# Side-chain replacements in an antibody Fv against Syd

The target is the SecY interacting protein Syd from Alteromonadaceae.

Target sequence: MSVQIDDALKQFFTLKQDNQQWVEYDCEWTSPCVNKVDEAQGLCSWQPIQREQSVNLDNINQALSLELHPDVVAFYCSFFAPTLDAEFAGNQLNLIQAWNAQDFTILQENIIGHLLMKQKLKQAPTVFIAATDDDQYIISVDNQTGAVMLEMVGRNPQRQLADSLASFILQLS

Starting Fv, with heavy (H:) and light (L:) chains each numbered sequentially: VH: QVQLQESGPGLVKPSETLSLTCTVSGFSISTAFLHWVRQAPGKGLEWLGVIFGDIYENYNTPFTSRLTISVDTSKNQFSLKLSSVTAADTAVYYCARQRIGYLDHWGQGTLVTVSS VL: EIVLTQSPDFQSVTPKEKVTITCRASQSIKNYLHWYQQKPDQSPKLLIKHASELVSGIPSRFSGSGSGTDFTLTINSLEAEDAATYYCQQLNNMRITFGQGTKLEIK

The two are predicted to dock like this:
């Protein structure tokens, strides 16, 4: 399959922009994504900001002596964008994106921490891509196969949600 | 403002345990990789180990039997214990924060002398 | 373990000259090599990250280059305040190693 992750993300962002969903605004944590600010409500409108093709996650590969799945790299390196509410097959989730450059740094460290936890527990590597409304569960990508999984924190993934990250994103509403 | 500050006794007797604390401010230690590095007088930098919350720690190979790094998130502190010290452990000890492979903020360092 | 070897160990330098310090890694580390400056009785200070990225607040006379195994720190037009010891550093498999250091002194 040659559907690109950045194209799937553009479709998702367009869907969320068409719904005119504003996101939380913090003047001490701003982003190039910010359009209009409503300071009275603490909200802002937003747009995705496409990043340069040189952006990568090779720091993680070096730190852990592993290779991240290309879909994970494309997912986190293609844009700055807000983390947005979404639904997959009737279930609520928050699709994770980096809001600004500092957030992207923190995200990378959190990914390293997650992968170190998987290594400590002798579990196969996965990379989170979404939070759920149950903080015991995340949605992750199997780093070997690229499949999207429902994963209980601290355990091996329990259930496959989609064959690929692009397919998963295209099914979000 | 990110800051790190080492504290602890400056003099430790041989065979005893060297114990240091690093107090951090301007960030939460539960989400950061934190390191101990030392420097013997006139010598280069020597990495001792790293900690990330209560999930992960790793030690430089010569120290694996003597070194413990631990964290106290309620105090925003992490600590070093090095057992069975000798004069070779006399050094300035630094704590430092990692940002994607490099150490962007360092404490001022504290000299620990091992002497009877 | 990845060993970093710096050259030279020591160099006596003249202000306004160009100074070059090298760091060689025992295996490829791509561009994940970082440089620190340590003045006497001070903690190390990050100068350059990822081989060539100058850290904010560091004077532009400092630059870095290289990838793979061979890296260079350059000081274009040395100033007296640059007398210090310089270290390269890498992180791989969650382990840090430092080069042995290069001490620069003003003639």
């Amino acid at each position: 399959m040659s559907v690109q992750i950045d194209d799937a993300l553009k479709q998702f962002f367009t869907l969320k922009q068409d719904n005119q969903q504003w996101v939380e605004y913090d003047c001490e944590w701003t982003s190039p994504c910010v359009n209009k600010v409503d300071e009275a409500q603490g909200l802002c409108s937003w747009q995705p900001i496409q990043r340069e093709q040189s952006v990568n996650l090779d720091n993680i590969n070096q730190a852990l002596s592993l290779e991240l799945h290309p879909d994970v790299v494309a997912f986190y390196c293609s844009f700055f964008a807000p983390t947005l509410d979404a639904e997959f097959a009737g279930n609520q989730l928050n699709l994770i994106q980096a809001w600004n450059a500092q957030d992207f740094t923190i995200l990378q460290e959190n990914i390293i921490g997650h992968l170190l936890m998987k290594q400590k527990l002798k579990q196969a590597p996965t990379v989170f891509i979404a939070a759920t409304d149950d903080d015991q569960y995340i949605i992750s990508v199997d780093n070997q196969t690229g499949a999207v999984m429902l994963e209980m924190v601290g355990r091996n993934p329990q259930r496959q949600l989609a064959d690929s990250l692009a397919s998963f994103i295209l099914q979000l509403s | 403002q990110v800051q790190l500050q080492e504290s602890g006794p400056g003099l430790v007797k041989p065979s005893e345990t060297l114990s240091l604390t690093c107090t951090v401010s301007g960030f939460s230690i539960s989400t950061a990789f934190l390191h101990w590095v030392r420097q013997a007088p006139g010598k280069g930098l020597e990495w001792l180990g790293v900690i990330f919350g209560d999930i992960y720690e790793n030690y430089n190979t010569p120290f694996t039997s003597r070194l413990t790094i631990s964290v106290d998130t309620s105090k925003n502190q992490f600590s070093l214990k090095l057992s069975s010290v000798t004069a070779a452990d006399t050094a300035v000890y630094y704590c430092a924060r990692q940002r994607i492979g490099y150490l962007d903020h360092w404490g001022q360092g504290t000299l620990v002398t091992v002497s009877s | 373990e990845i060993v970093l070897t710096q050259s030279p160990d020591f160099q006596s330098v003249t202000p306004k000259e160009k100074v070059t310090i090298t760091c060689r890694a025992s295996q490829s580390i791509k561009n994940y090599l970082h440089w620190y400056q340590q003045k006497p009785d001070q903690s190390p200070k990050l100068l350059i990250k990822h081989a060539s990225e100058l850290v904010s607040g560091i004077p532009s006379r400092f630059s870095g280059s290289g990838s793979g195994t061979d890296f260079t720190l350059t000081i274009n037009s040395l100033e007296a305040e640059d007398a210090a010891t310089y270290y390269c550093q890498q992180l791989n498999n969650m382990r840090i190693t430092f080069g042995q250091g290069t001490k620069l002194e003003i003639k």

All structures and binding outcomes here are computed estimates, and none has been measured.

## Step 1: H:Asp54→Glu and L:Asn92→Asp

H:Asp54 in CDR-H2 grazes target Lys120, while L:Asn92 in CDR-L3 hydrogen-bonds to target Ser65 and the Gln62 backbone. The predicted call on replacing them with glutamate and aspartate: far worse.

No reliable bound arrangement emerges, so the starting design remains the current lead. Aspartate cannot donate a hydrogen bond to a backbone carbonyl as asparagine can, which may matter, though either replacement could be responsible.

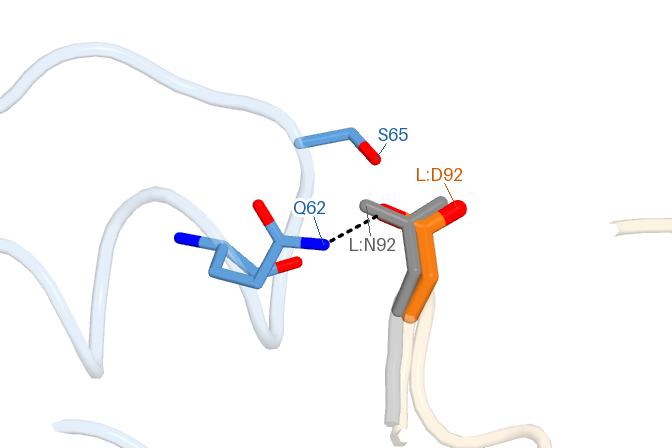
L:Asn92→Asp beside target Gln62 and Ser65, with the old side chain gray, the new one orange and target residues blue. Only one of the repeated predictions is pictured each time, with dashes for its possible hydrogen bonds; the discussion ignores those that don't recur across predictions.

## Step 2: H:Phe52→Leu and L:Leu91→Ile

H:Phe52 in CDR-H2 rests on target Gly113, and L:Leu91 in CDR-L3 on target Ala63. With the current lead as the baseline, the pair of replacements lowers predicted affinity and is dropped.

H:Leu52 only brushes target Gly113, and L:Ile91 trades Ala63 for a faint contact with Gln62. Both stay hydrophobic, so the problem is probably shape.

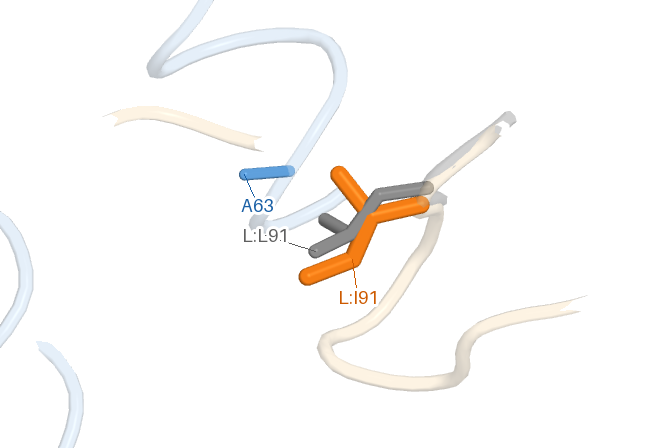
L:Leu91→Ile with target Ala63.

## Step 3: H:Ile55→Val and L:Tyr32→Phe

H:Ile55 in CDR-H2 lies against target Met117, and its backbone hydrogen-bonds to Lys120. L:Tyr32 in CDR-L1 covers target Asp58, Asn59 and Gln62. Modelled engagement intensifies, and this variant becomes the current lead.

H:Val55 keeps the packing but loses the hydrogen bond. L:Phe32 retains its partners, suggesting that the ring suffices without its hydroxyl. These contacts do not explain the gain or show which replacement supplies it.

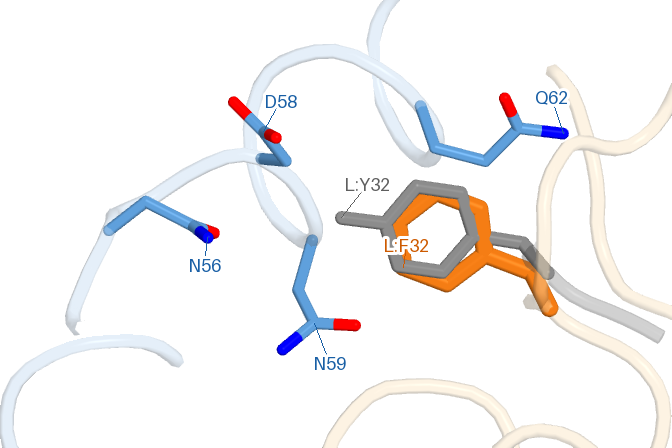
L:Tyr32→Phe with target Asn56, Asp58, Asn59 and Gln62.

## Step 4: L:Leu91→Lys

Lysine replaces the leucine lying against target Ala63. The computed call: far worse, so leucine stays.

The Fv can no longer be placed on the target with confidence. A likely reason is the cost of burying a charge beside alanine's methyl group, which offers nothing in exchange for lost water.

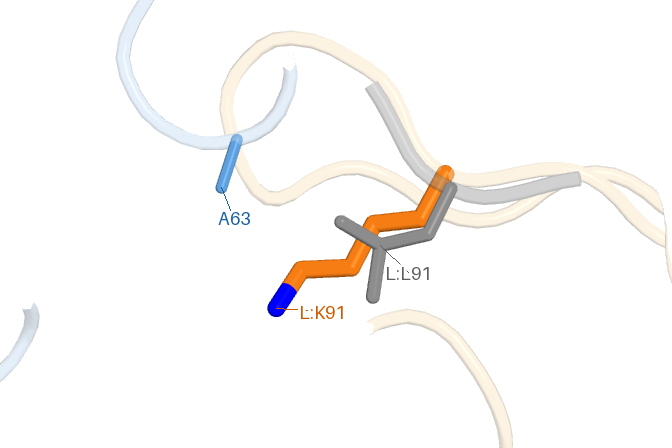
L:Leu91→Lys with target Ala63.

## Step 5: H:Phe52→Tyr

This replacement adds a hydroxyl to the ring over target Gly113. Against the current lead, it raises predicted affinity and is carried forward.

H:Tyr52 still covers the glycine, H:Val55 now reaches target Leu116, and H:Ile100 loses its backbone hydrogen bond to target Glu109. Glycine leaves a flat patch on a helix that plausibly suits a ring, but no specific contact explains the hydroxyl's benefit.

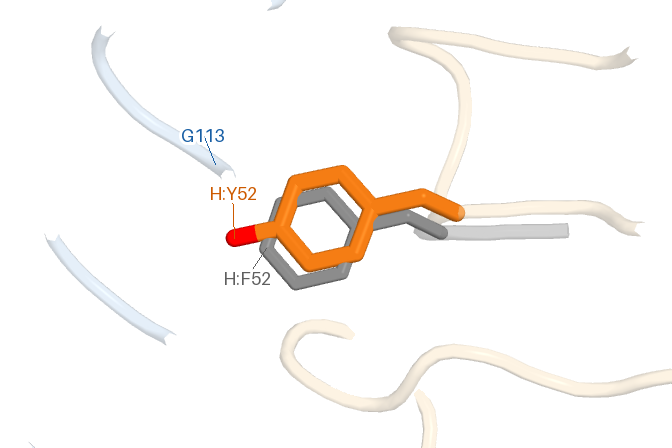
H:Phe52→Tyr with target Gly113.

## Step 6: L:Ile29→Ala

L:Ile29 in CDR-L1 only skims target Gln62. With alanine there, predicted engagement persists essentially unchanged, and the current lead stands.

Alanine makes a similarly faint contact, so the larger side chain probably adds little to the interface.

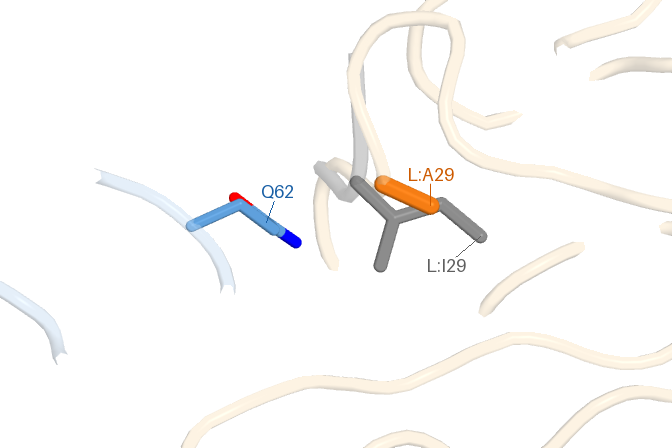
L:Ile29→Ala with target Gln62.

## Step 7: L:Met94→Gln

L:Met94 in CDR-L3 nestles among target Ala63, Leu64 and Leu116, with a backbone-to-backbone hydrogen bond to Ala63. The predicted call for glutamine: worse, so it is set aside.

The backbone bond survives and H:Ile100 regains its bond to target Glu109, but glutamine packs only against target Leu116. Its polar amide probably suits this hydrophobic patch poorly.

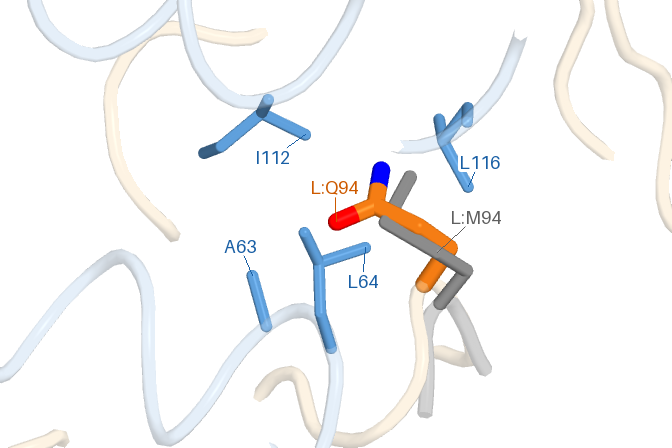
L:Met94→Gln with target Ala63, Leu64, Ile112 and Leu116.

## Step 8: L:Met94→Leu

Leucine now replaces the same methionine among target Ala63, Leu64 and Leu116. Expected affinity stays near that of the current lead, which keeps methionine.

Leucine preserves every contact except target Leu64, while H:Ile100 gains packing and a backbone bond with target Glu109. Since glutamine also loses Leu64, hydrophobic character seems more important than that one contact.

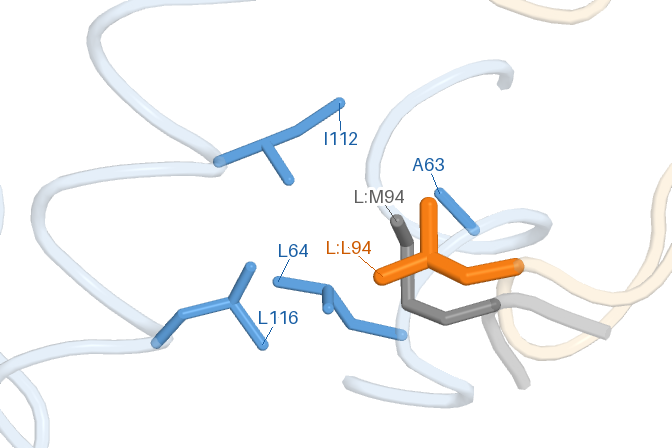
L:Met94→Leu with target Ala63, Leu64, Ile112 and Leu116.

## Step 9: H:Gly101→Val

H:Gly101 in CDR-H3 has no consistent contact with the target. Modelled engagement by the valine variant intensifies, making it the current lead.

Valine sits against target Asn59. Nearby, H:Arg99 gains packing with target Thr105, and H:Ile100 both contacts target Glu109 and recovers its backbone bond there. The branched side chain may fill a gap while steadying the loop.

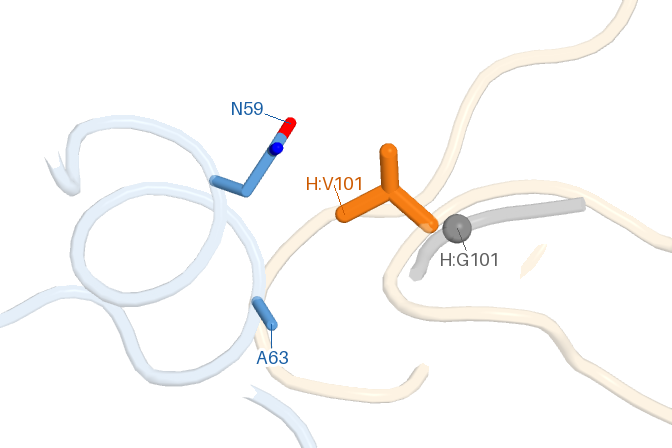
H:Gly101→Val with target Asn59 and Ala63.

## Step 10: H:Asp54→Pro

In the current lead, the H:Asp54 backbone hydrogen-bonds to target Lys120. The computed call for proline: no real difference, so aspartate stays.

Proline merely grazes the lysine, while H:Val55 takes over the backbone bond and loses target Leu116. The neighbouring bond may compensate.

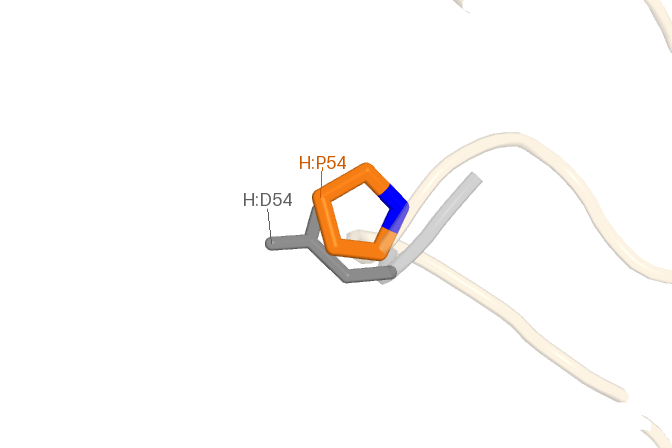
H:Asp54→Pro, with no target residue near enough to draw.

## Step 11: H:Tyr52→Gln and L:Ile29→Arg

H:Tyr52 covers target Gly113, and L:Ile29 skims target Gln62. Relative to the current lead, these replacements lower predicted affinity, and neither is kept.

L:Arg29 hydrogen-bonds to target Gln62, and L:Asn92 shifts its bond from that residue's backbone to its side chain. H:Gln52 hardly reaches target Gly113, and H:Val55 exchanges target Leu116 for a Lys120 bond. Losing the ring is a plausible cause, echoing step 2, although neither step isolates it.

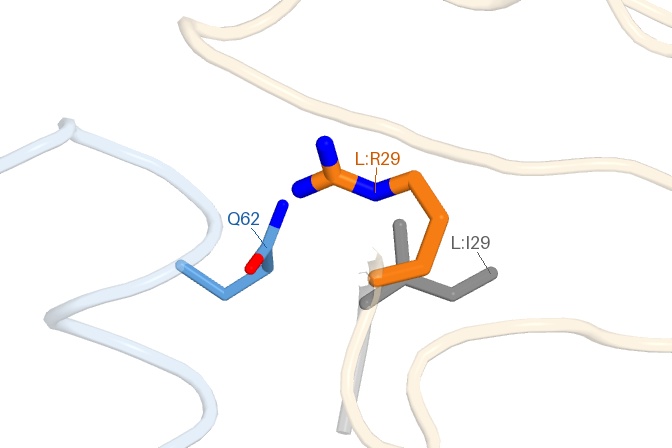
L:Ile29→Arg with target Gln62.

## Step 12: H:Val55→Ile and H:Val101→Asn

H:Val55 touches target Leu116 and Met117, and H:Val101 touches target Asn59. Computed engagement by the double variant wanes, so both valines stay.

H:Ile55 loses target Leu116 but gains a backbone bond to Lys120. H:Asn101 scarcely meets target Asn59, and L:Leu91 loses a backbone bond to target Gln62. Looser packing at either site could account for the decline.

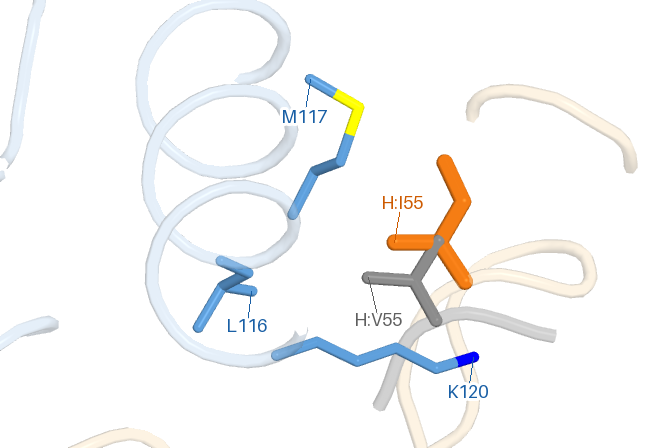
H:Val55→Ile with target Leu116, Met117 and Lys120.

## Step 13: H:Asp54→Ile

A hydrophobic residue replaces the aspartate whose backbone bonds to target Lys120. The predicted call: about the same, leaving the current lead in place.

Isoleucine keeps that bond, and H:Val55 again swaps target Leu116 for Lys120. Together with the proline result, this suggests that H:54 needs no negative charge.

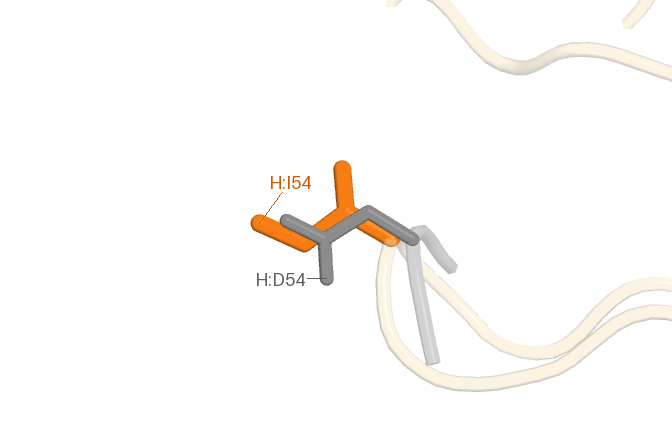
H:Asp54→Ile, with no target residue within drawing range.

## Step 14: H:Val101→Thr and L:Met94→Leu

H:Val101 leans on target Asn59, and L:Met94 on target Ala63, Leu64 and Leu116. Taking the current lead as the baseline, the pair lowers expected affinity and is discarded.

Threonine only brushes target Asn59, Gln62 and Ala63, and L:His50 loses its hydrogen bond to Asn59, though H:Arg99 gains packing with target Glu109. L:Leu94 keeps its backbone bond to target Ala63 but not its packing there. Because that leucine is neutral in step 8, the more polar threonine is the likelier cause.

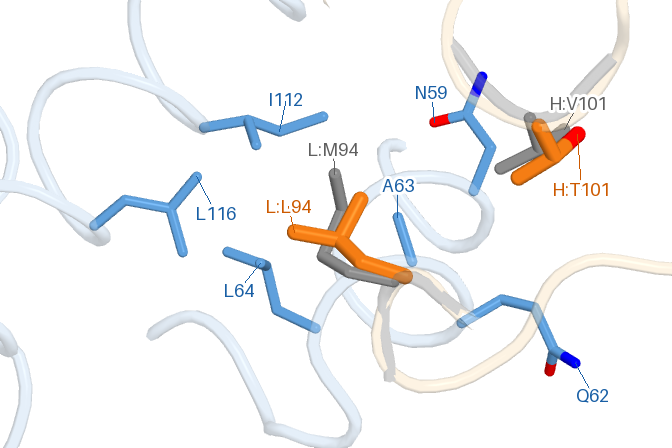
L:Met94→Leu and H:Val101→Thr with target Asn59, Gln62, Ala63, Leu64, Ile112 and Leu116.

## Step 15: H:Thr31→Asn and H:Val55→Ile

H:Thr31 in CDR-H1 makes no lasting target contact, while H:Val55 meets target Leu116 and Met117. Predicted engagement persists at about the same level, and the current lead is retained.

H:Asn31 also finds no steady partner, and H:Ile55 holds only target Met117. Isoleucine thus appears tolerated, which points to H:Asn101 as the probable liability in step 12.

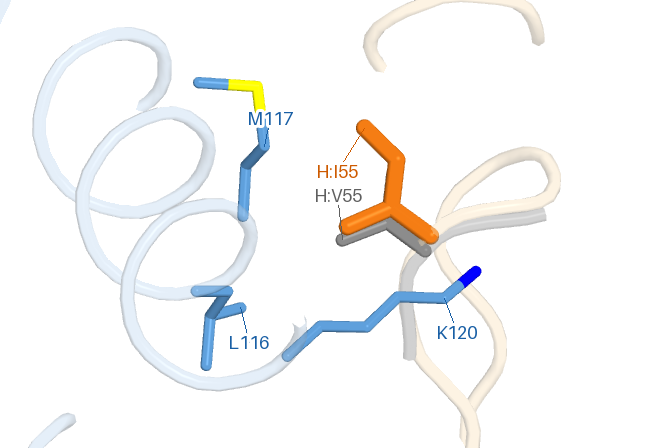
H:Val55→Ile with target Leu116, Met117 and Lys120.

## Step 16: H:Phe33→Ser and L:Met94→Ile

H:Phe33 in CDR-H1 spans target Glu109, Ile112 and Leu116, while L:Met94 contacts target Ala63, Leu64 and Leu116. The modelled call: worse, so neither replacement is adopted.

Serine loses all the ring's contacts, and isoleucine keeps only its backbone bond and target Leu116. Neighbouring contacts shift, with both gains and losses. Stripping hydrophobic cover from the target helices is the likely cost, but the two effects cannot be separated.

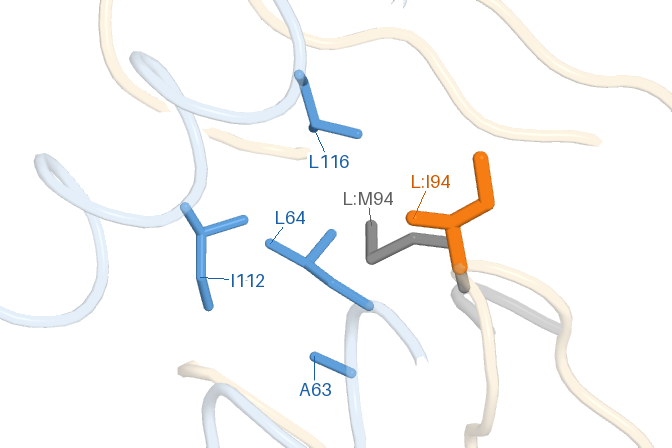
L:Met94→Ile with target Ala63, Leu64, Ile112 and Leu116.

## Step 17: L:Asn93→Lys

L:Asn93 in CDR-L3 forms backbone-to-backbone hydrogen bonds with target Gln62 and Ala63 and rests against Ser65. Lysine keeps predicted affinity near the current lead's baseline and is not carried forward.

Only the bond to target Gln62 disappears. This position seems to act mainly through its backbone, which would explain the tolerance.

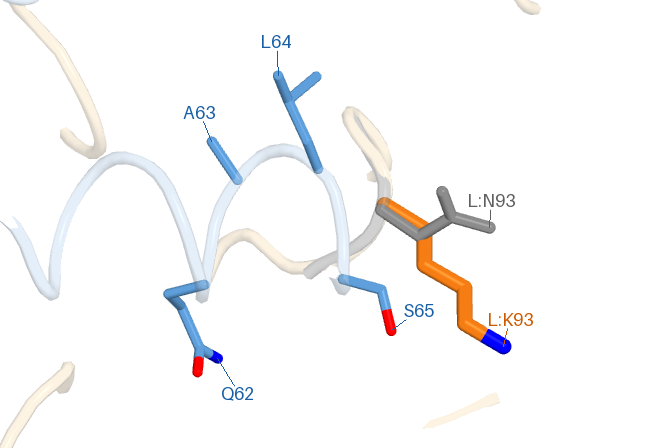
L:Asn93→Lys with target Gln62, Ala63, Leu64 and Ser65.

## The final design

The best design combines H:Phe52→Tyr, H:Ile55→Val, H:Gly101→Val and L:Tyr32→Phe. It is predicted to bind far better than the starting Fv, with a confidently modelled interface.

Final sequence: VH: QVQLQESGPGLVKPSETLSLTCTVSGFSISTAFLHWVRQAPGKGLEWLGVIYGDVYENYNTPFTSRLTISVDTSKNQFSLKLSSVTAADTAVYYCARQRIVYLDHWGQGTLVTVSS VL: EIVLTQSPDFQSVTPKEKVTITCRASQSIKNFLHWYQQKPDQSPKLLIKHASELVSGIPSRFSGSGSGTDFTLTINSLEAEDAATYYCQQLNNMRITFGQGTKLEIK

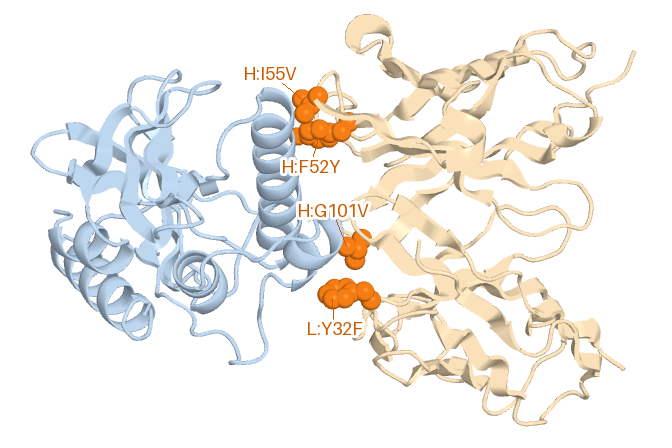
The final complex, with the target pale blue, the binder pale orange and side chains that differ from the start as orange spheres.

## What Syd wants from a binder

Along the helical target surface from Thr105 to Lys120, the predictions favor aromatic and hydrophobic cover. That means a ring at H:52, preferably tyrosine, over Gly113, valine or isoleucine at H:55 against Met117, and probably phenylalanine at H:33. H:Tyr56, H:Ile100 and the salt bridge from H:Arg99 to target Glu109 also line this surface, though no replacement tests them.

Along target Asp58 to Ser65, they favor valine at H:101, leucine at L:91 and methionine or leucine at L:94, alongside phenylalanine at L:32 and hydrogen bonds from L:His50 and L:Asn92. H:54 and L:93 bond through their backbones and appear more permissive.

The predictions argue against lysine at L:91, polar side chains at L:94 and probably H:101, and the combination of H:Glu54 with L:Asp92. Removing the ring at H:33 or H:52 also looks unfavorable, although that evidence comes only from paired replacements.